# Binder variants against a Bacillaceae DUF4367 domain-containing protein

Target, DUF4367 domain-containing protein (Bacillaceae; the sequence may be one domain of it): MYNPSYVLDDHYSIMYTSAHQANLIYDEEGEHLSGKKITQAKIVRVNLDENYIIMEREKLDSDGKPNGELDYFIEDKNQRALVGASLSQSEFNELLAELNIELELLKVTEFEEID

Starting design, a 65-residue minibinder: QNFEIDMTEENMKRYLDALGVKGDVEKARRALVRMVYSLTPFEKKDFVKNPEDYKEWFDILMAHQ

Predicted structure:
């Protein structure tokens, strides 16, 4: 049984390993069946262009339950590094403007799933 | 350490109702079983108390059939 995964591009996906464990994954091989976790759970919205992946995360408490608190991440695909991590909404908006990113966040489930 | 959810017919009906399913839809029952087996130990304990909180995951698994 494969974990539900939603493909972003050739090497990046959002993978669910349980109800609340949804993470950005980088897969060197591009098979989207495994790979390196880039972010902490729970990624709830995402979008990307040629250079960046932008993400909204709902934080988990110590028991792994979503606590309703949101923060934001930006992955630079060229550096394969987070240039924004755990940003507030205002910090996220400022960084989007600085990087000239004009993307709307979409639900993870709007992306193509792997069967 | 190995907490397990009691999946009696009565409990399955209760969980499906909490997840917004009306009646005994066979597809929904399969998704519920798969969901229960996919939960971490903490999620299992939380699910028993708050099954409605797992509707998003349930819907993902329903679509993944």
């Amino acid at each position: 049984m494969y974990n539900p995964s939603y493909v972003l591009d050739d090497h990046y996906s959002i993978m669910y390993t349980s109800a609340h464990q949804a993470n950005l994954i980088y897969d060197e091989e591009g098979e989207h069946l495994s790979g390196k976790k880039i972010t902490q759970a729970k990624i709830v919205r995402v979008n990307l262009d040629e250079n960046y992946i932008i993400m909204e995360r709902e934080k988990l408490d110590s028991d792994g339950k979503p606590n309703g608190e949101l923060d934001y991440f930006i992955e630079d695909k060229n550096q394969r590094a987070l240039v924004g991590a755990s940003l507030s909404q205002s910090e996220f908006n400022e960084l989007l403007a600085e990087l000239n990113i004009e993307l709307e966040l979409l639900k993870v489930t709007e992306f193509e799933e792997i069967d | 350490q190995n907490f397990e959810i009691d999946m009696t017919e009565e409990n399955m009906k209760r969980y499906l109702d909490a997840l917004g399913v009306k009646g005994d839809v066979e597809k929904a029952r399969r998704a519920l079983v798969r969901m229960v087996y996919s939960l971490t130990p903490f999620e299992k304990k939380d699910f028993v108390k708050n099954p409605e909180d797992y509707k998003e995951w349930f819907d993902i698994l329903m679509a993944h059939q």

Read every structure and every change in binding below as a computed prediction, since none of it has been measured.

1. The template, meaning the best design so far, is here the starting design. The first variant carries p.Thr8Ser, in a loop of the binder. Thr8 has no steady contact with the target. The variant ranks level with the template, which stays as it is. Ser8 does not reach the target either. The one difference at the interface is distant: the binder's His64 now also rests against the target's Asp115. Swapping one small hydroxyl residue for another, away from the interface, probably changes little.

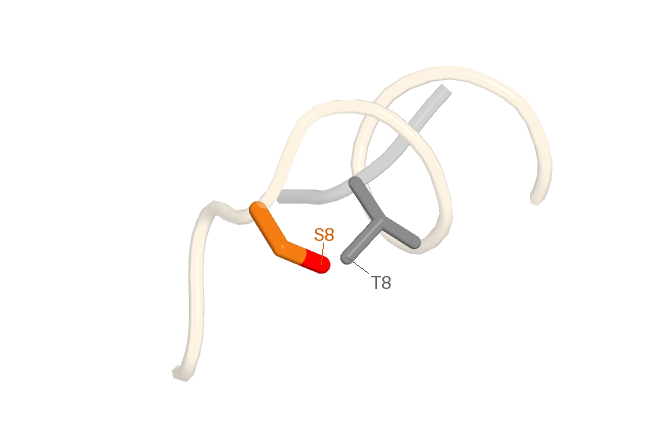
Close-up of p.Thr8Ser, with the old side chain in gray and the new one in orange; no target residue is close enough to be drawn. Only one of the repeated predictions is pictured each time, with dashes for its possible hydrogen bonds; some don't hold up in repeat predictions, and the text doesn't count them.

2. This variant carries p.Glu56Thr, in helix 4. Glu56 forms a salt bridge with the target's Lys42. The replacement is predicted to weaken binding, and the template is kept. The model gives no dependable placement for Thr56, so its contacts cannot be read. The likely reason is charge: Thr is neutral and cannot form a salt bridge with Lys42.

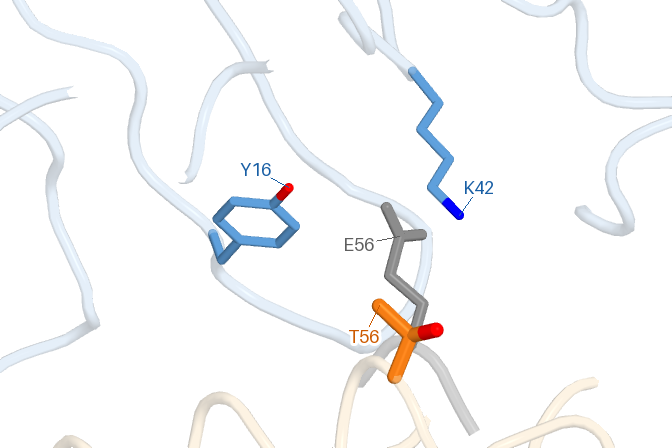
Close-up of p.Glu56Thr, with the target's Tyr16 and Lys42.

3. Here the replacement is p.Thr40Val, in the loop before helix 3. Thr40 makes only slight contact with the target's Ser18. The variant comes out far behind in the prediction, so Thr40 stays in the template. The pose around Val40 is too uncertain to interpret. Val is close to Thr in size but has no hydroxyl, so lost polarity beside Ser18 may be part of the cause.

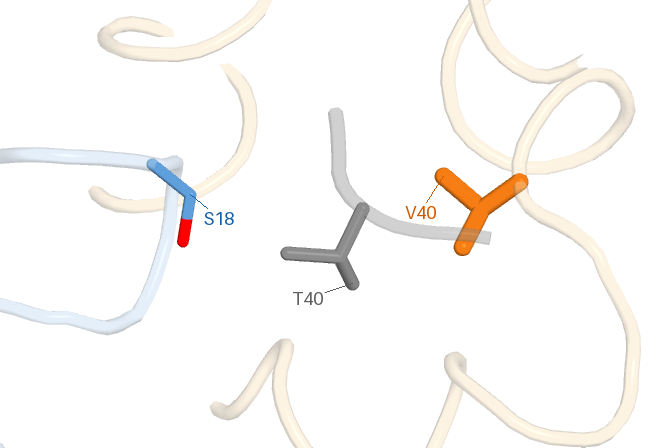
Close-up of p.Thr40Val, laid onto the earlier design's pose, with the target's Ser18.

4. The next variant carries p.Phe42Gly, at the start of helix 3. Phe42 lies against the target's Asp63. Predicted binding is stronger, and Gly42 is carried forward in the template. Gly42 leaves only a trace of contact with Asp63, and the binder's Asp53 loses its salt bridge with the target's Lys65. The gain therefore comes despite fewer contacts. One plausible reading is that a greasy aromatic ring gains little from a charged Asp, so removing it costs little.

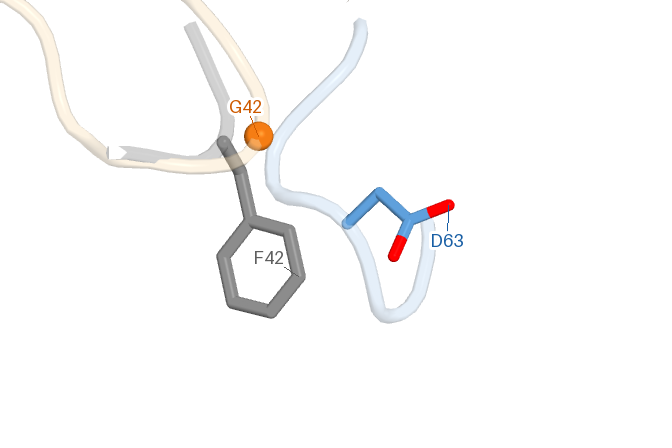
Close-up of p.Phe42Gly, with the target's Asp63.

5. This variant carries p.Ile60Phe, in helix 4. Ile60 packs against the target's Pro4, Tyr16 and Thr109. The replacement is predicted to diminish binding severely, and the template keeps Ile60. No reliable position emerges for Phe60, so its contacts remain unknown. Phe is bulkier than Ile, and the space among these target residues may not admit the larger ring.

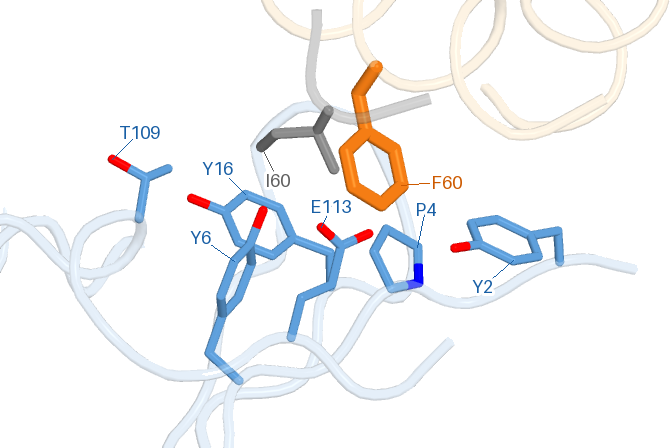
Close-up of p.Ile60Phe, with the target's Tyr2, Pro4, Tyr6, Tyr16, Thr109 and Glu113.

6. Two replacements come together: p.Thr40His, in the loop that lightly meets the target's Ser18, and p.Glu56Lys, at the helix 4 position that pairs with the target's Lys42. The variant ranks far worse, and neither replacement is kept. His40 now lies against the target's Gln21, while Lys56 has no steady partner. Elsewhere, Glu43 gains a backbone-to-backbone hydrogen bond with the target's Asp63 and packs on Gly64, and Asp53 pairs with Lys65. Against that, Arg34 loses its hydrogen bond to the backbone of Tyr2, Glu43 its packing on Ala19, and Ile60 its packing on Tyr16. Placing Lys near Lys42 sets like charges together, a probable handicap, but the pair does not show how much each replacement contributes.

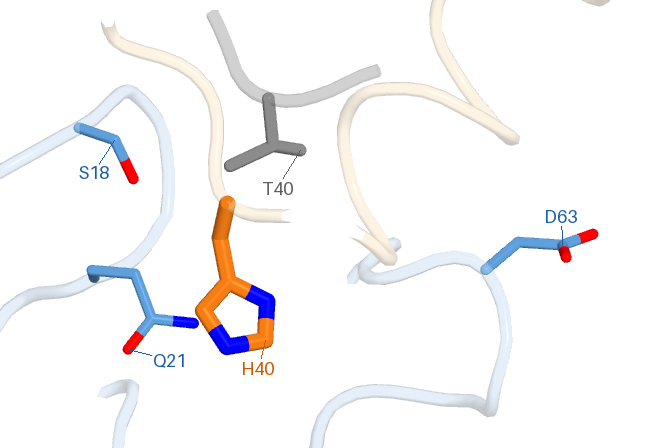
Close-up of p.Thr40His, with the target's Ser18, Gln21 and Asp63.

7. This variant combines p.Glu56Ile and p.Ala63Ile, both in helix 4. Glu56 holds the salt bridge with the target's Lys42, and Ala63 only grazes the target's Glu113. Predicted binding is far weaker, and the template is unchanged. Neither new side chain has a trustworthy placement. Ile56 cannot replace the lost charge pairing, which probably hurts, though the share due to Ile63 is unknown.

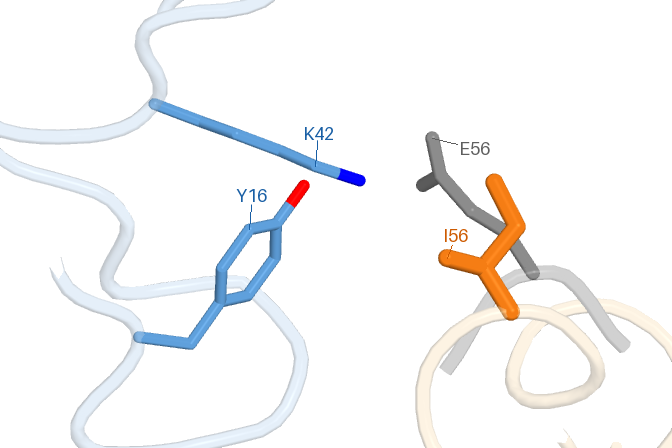
Close-up of p.Glu56Ile, with the target's Tyr16 and Lys42.

8. The replacements are p.Ser38Asp, in helix 2, and p.Tyr54Phe, in helix 4. Ser38 lightly touches the target's Thr17 and Ser18; Tyr54 packs on Ala19 and His20. The variant ranks worse, and both original residues stay. Asp38 keeps the same light contacts, whereas Phe54 keeps Ala19 but loses His20. Trp57 gains packing on Thr17, and His64 gains a hydrogen bond to the backbone of Tyr2. Phe lacks the hydroxyl of Tyr, which may matter beside polar His20, but the added charge at position 38 could equally be to blame.

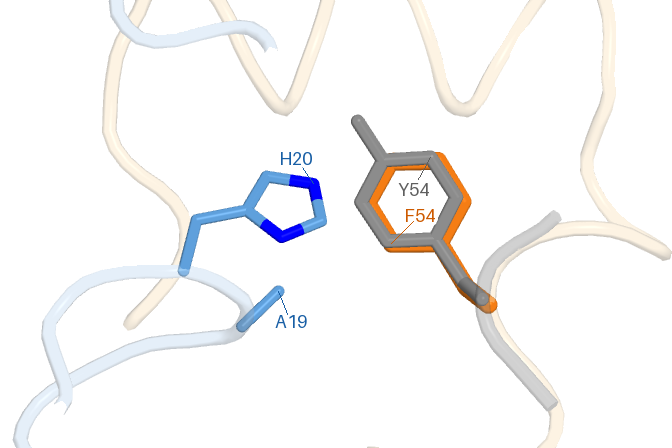
Close-up of p.Tyr54Phe, with the target's Ala19 and His20.

9. This variant pairs p.Val25Ser, in a loop, with p.Trp57Tyr, in helix 4. Val25 has no steady contact with the target, while Trp57 packs on the target's Pro4, Tyr16, Ser18 and Ala19. The pair is predicted to boost binding strongly, and both replacements enter the template. Tyr57 keeps Tyr16, Ser18 and Ala19 but gives up Pro4, which Leu61 now covers. Ile60 and His64 each gain packing on Tyr6, while Tyr54 loses His20. The smaller Tyr ring may leave room for its neighbors to settle closer. Because the two replacements were made together, the credit cannot be assigned to either.

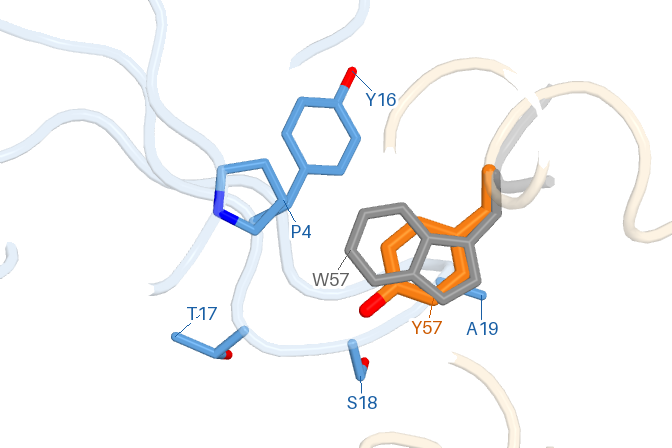
Close-up of p.Trp57Tyr, with the target's Pro4, Tyr16, Thr17, Ser18 and Ala19.

10. Here p.Tyr54Glu and p.Ala63Gln are introduced together in helix 4. In the template, Tyr54 packs on the target's Ala19, and Ala63 grazes Glu113. The variant comes out far behind in the prediction, and the template stands. Glu54 reaches His20, with both packing and a hydrogen bond, but no longer covers Ala19. Gln63 still only grazes Glu113, and Ile60 loses Tyr6. Losing an aromatic surface over Ala19 may outweigh the new polar contact, although Gln63 may also contribute.

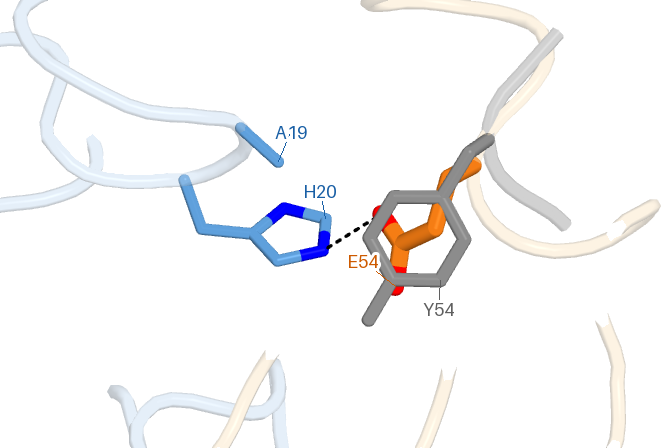
Close-up of p.Tyr54Glu, with the target's Ala19 and His20.

11. The variant carries p.Glu43Asp, in helix 3. Glu43 hydrogen-bonds to the target's Ser18 and to the backbone of Ala19 and His20, and packs on the latter two. This replacement is predicted to weaken binding greatly, so Glu43 stays. Asp43 retains only the hydrogen bond to Ser18. Asp53 regains its salt bridge with Lys65 and Tyr54 packs on His20, but Ile60 loses Tyr6 and His64 its hydrogen bond to the backbone of Ile114. Asp has the same charge on a shorter side chain, so reach is the likely problem.

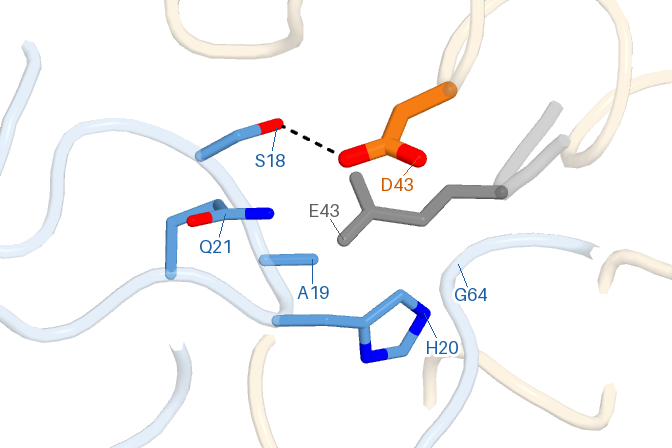
Close-up of p.Glu43Asp, with the target's Ser18, Ala19, His20, Gln21 and Gly64.

12. Two replacements are combined: p.Arg34Phe, in helix 2, and p.Ile60Met, in helix 4. Arg34 packs on the target's Met1 and hydrogen-bonds to the backbone of Tyr2; Ile60 packs on Pro4, Tyr6, Tyr16 and Thr109. Predicted binding is weaker, and the template does not change. Phe34 packs on Met1 and Tyr2, but Met60 keeps only Pro4 and Tyr16. Tyr37 gains Met1 and His64 gains Asp115, while His64 loses Pro4 and Tyr6, and Glu56 loses its salt bridge with Lys42. Phe cannot replace the side-chain hydrogen bond of Arg, and Met fills space differently from Ile; either could account for the drop.

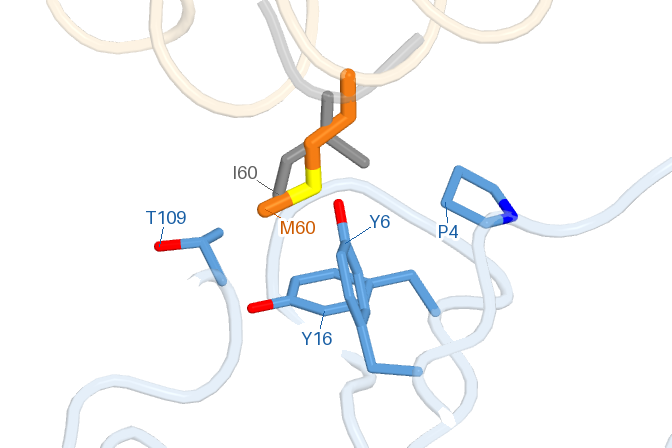
Close-up of p.Ile60Met, with the target's Pro4, Tyr6, Tyr16 and Thr109.

13. This variant joins p.Asp6Glu and p.Thr40Ile, both in loops. Asp6 has no steady contact with the target, and Thr40 lightly touches the target's Ser18. The variant ranks far worse, leaving the template as it was. Neither Glu6 nor Ile40 is placed with confidence. Ile40 is larger than Thr and lacks its hydroxyl, a plausible drawback near Ser18, but the effect of Glu6 is not separated out.

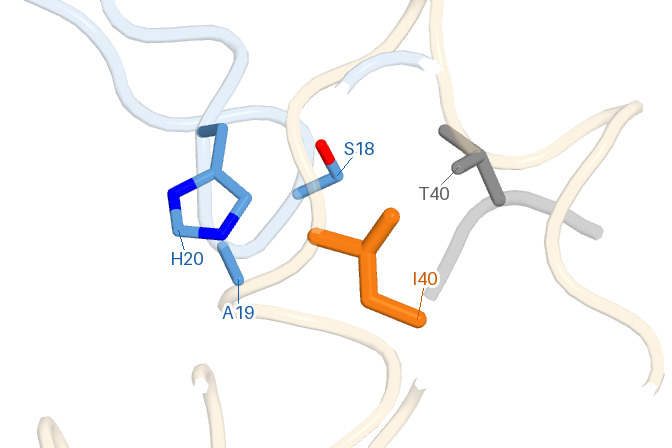
Close-up of p.Thr40Ile, laid onto the earlier design's pose, with the target's Ser18, Ala19 and His20.

14. The replacement is p.Arg34Asp, in helix 2. Arg34 packs on the target's Met1 and hydrogen-bonds to the backbone of Tyr2. The variant is predicted to diminish binding, and Arg34 remains. Asp34 merely brushes Met1. Tyr54 gains His20, Leu61 gains Tyr2 and His64 gains a hydrogen bond to Tyr2, yet Ile60 loses Tyr6 and His64 loses Pro4 and Tyr6. Asp is much shorter than Arg, which probably explains the lost local contacts.

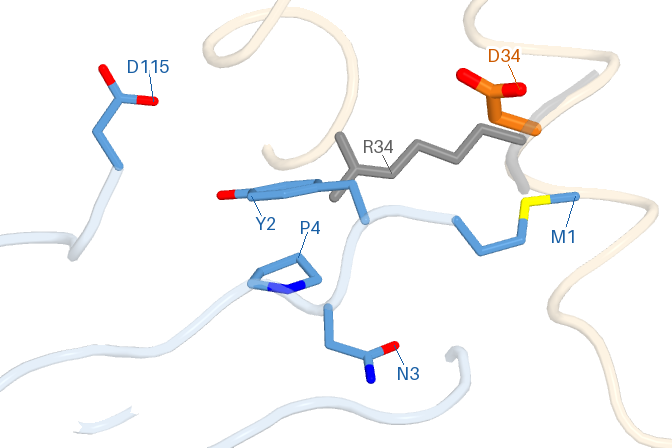
Close-up of p.Arg34Asp, with the target's Met1, Tyr2, Asn3, Pro4 and Asp115.

15. This variant carries p.Ser38Ile, in helix 2. Ser38 lightly touches the target's Thr17 and Ser18. Predicted binding is far weaker, and Ser38 is retained. Ile38 packs more fully on Ser18, and Tyr54 gains His20, but Ile60 loses Tyr6. More contact does not help here, perhaps because a bulky, greasy side chain is a poor match for a small polar Ser.

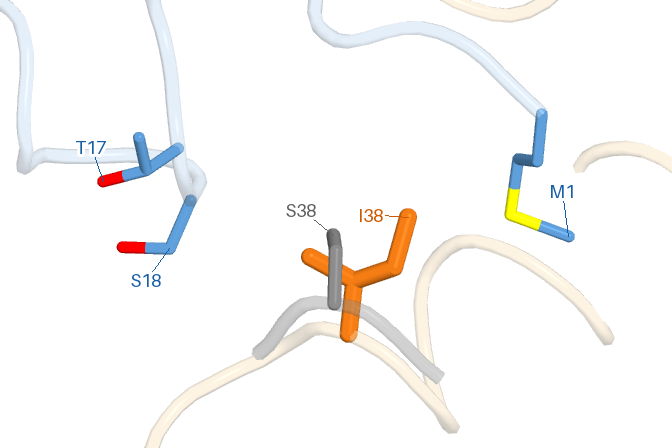
Close-up of p.Ser38Ile, with the target's Met1, Thr17 and Ser18.

16. Here the replacement is p.Thr40Ser. Thr40 lightly touches the target's Ser18 from its loop. The variant ranks worse, and the template keeps Thr40. Ser40 makes the same light contact, so the contacts do not explain the drop. Ser keeps the hydroxyl but lacks the methyl group of Thr, which suggests that the hydroxyl alone is not enough.

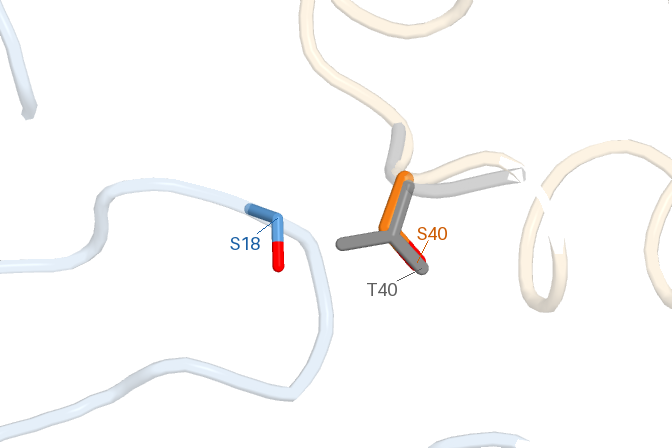
Close-up of p.Thr40Ser, with the target's Ser18.

17. The variant carries p.Glu43Lys, in helix 3. Glu43 hydrogen-bonds to the target's Ser18 and to the backbone of Ala19 and His20, and packs on Ala19 and His20. It comes out far behind in the prediction, and the template keeps Glu43. Lys43 has no dependable pose, so its contacts stay unknown. The replacement swaps a negative charge for a positive one, which probably disrupts the network Glu43 supports.

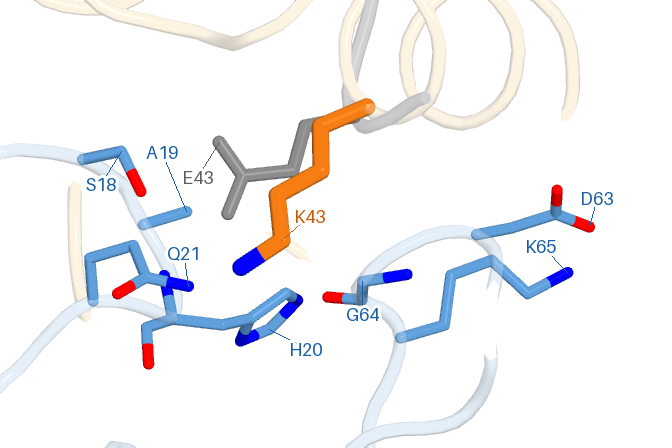
Close-up of p.Glu43Lys, laid onto the earlier design's pose, with the target's Ser18, Ala19, His20, Gln21, Asp63, Gly64 and Lys65.

The overall best design is the template with p.Val25Ser, p.Phe42Gly and p.Trp57Tyr, and it ranks far better than the starting design.

Final design: QNFEIDMTEENMKRYLDALGVKGDSEKARRALVRMVYSLTPGEKKDFVKNPEDYKEYFDILMAHQ

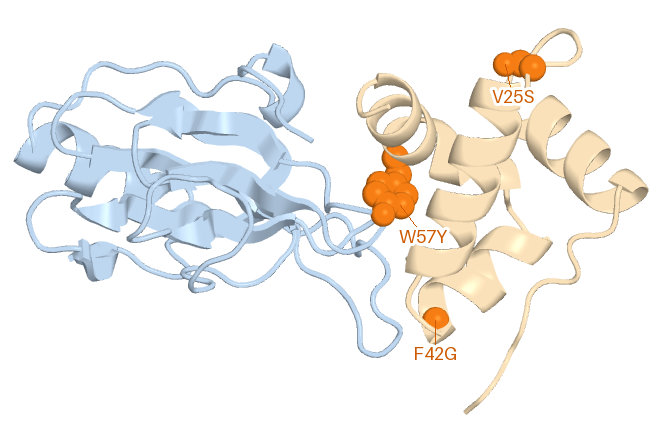
The whole final complex, with the target in pale blue, the binder in pale orange, and the side chains that differ from the start as orange spheres.

## What this target wants from a binder

The predictions favor Glu at position 43 most clearly. It serves the target's Ser18, Ala19 and His20, and both a shorter acid and a positive charge, each tried alone, rank far worse. Nearby, Thr40 looks hard to replace: Val and Ser both lose ground alone, as do His and Ile in pairs, so the hydroxyl and the methyl group may both matter. Position 38 favors small, polar Ser. Ile is far worse there, while the case against Asp is blurred by a second replacement.

On helix 4, Ile60 suits the greasy patch formed by Pro4, Tyr6, Tyr16 and Thr109. Phe is far worse alone, and Met falls behind as part of a pair. Position 56 favors a negative charge facing Lys42: neutral Thr ranks worse, and Lys and Ile do so in pairs. Tyr54 also appears worth keeping over Ala19, though both of its replacements were tested alongside others. Tyr57 belongs to a strongly favored pair, but Ser25 shares the credit.

At the edge of the interface, Arg34 favors a long side chain that can pack on Met1 and hydrogen-bond to the backbone of Tyr2. Asp is worse alone, and Phe is worse in a pair. Beside Asp63, Gly42 is favored over Phe, the only other residue seen there. Asp46, Leu61 and His64 also touch the target in the final model, but no replacement tests them.

The predictions therefore advise against losing or reversing the charges at positions 43 and 56, placing bulky greasy side chains near Ser18, and judging a replacement by added contacts alone.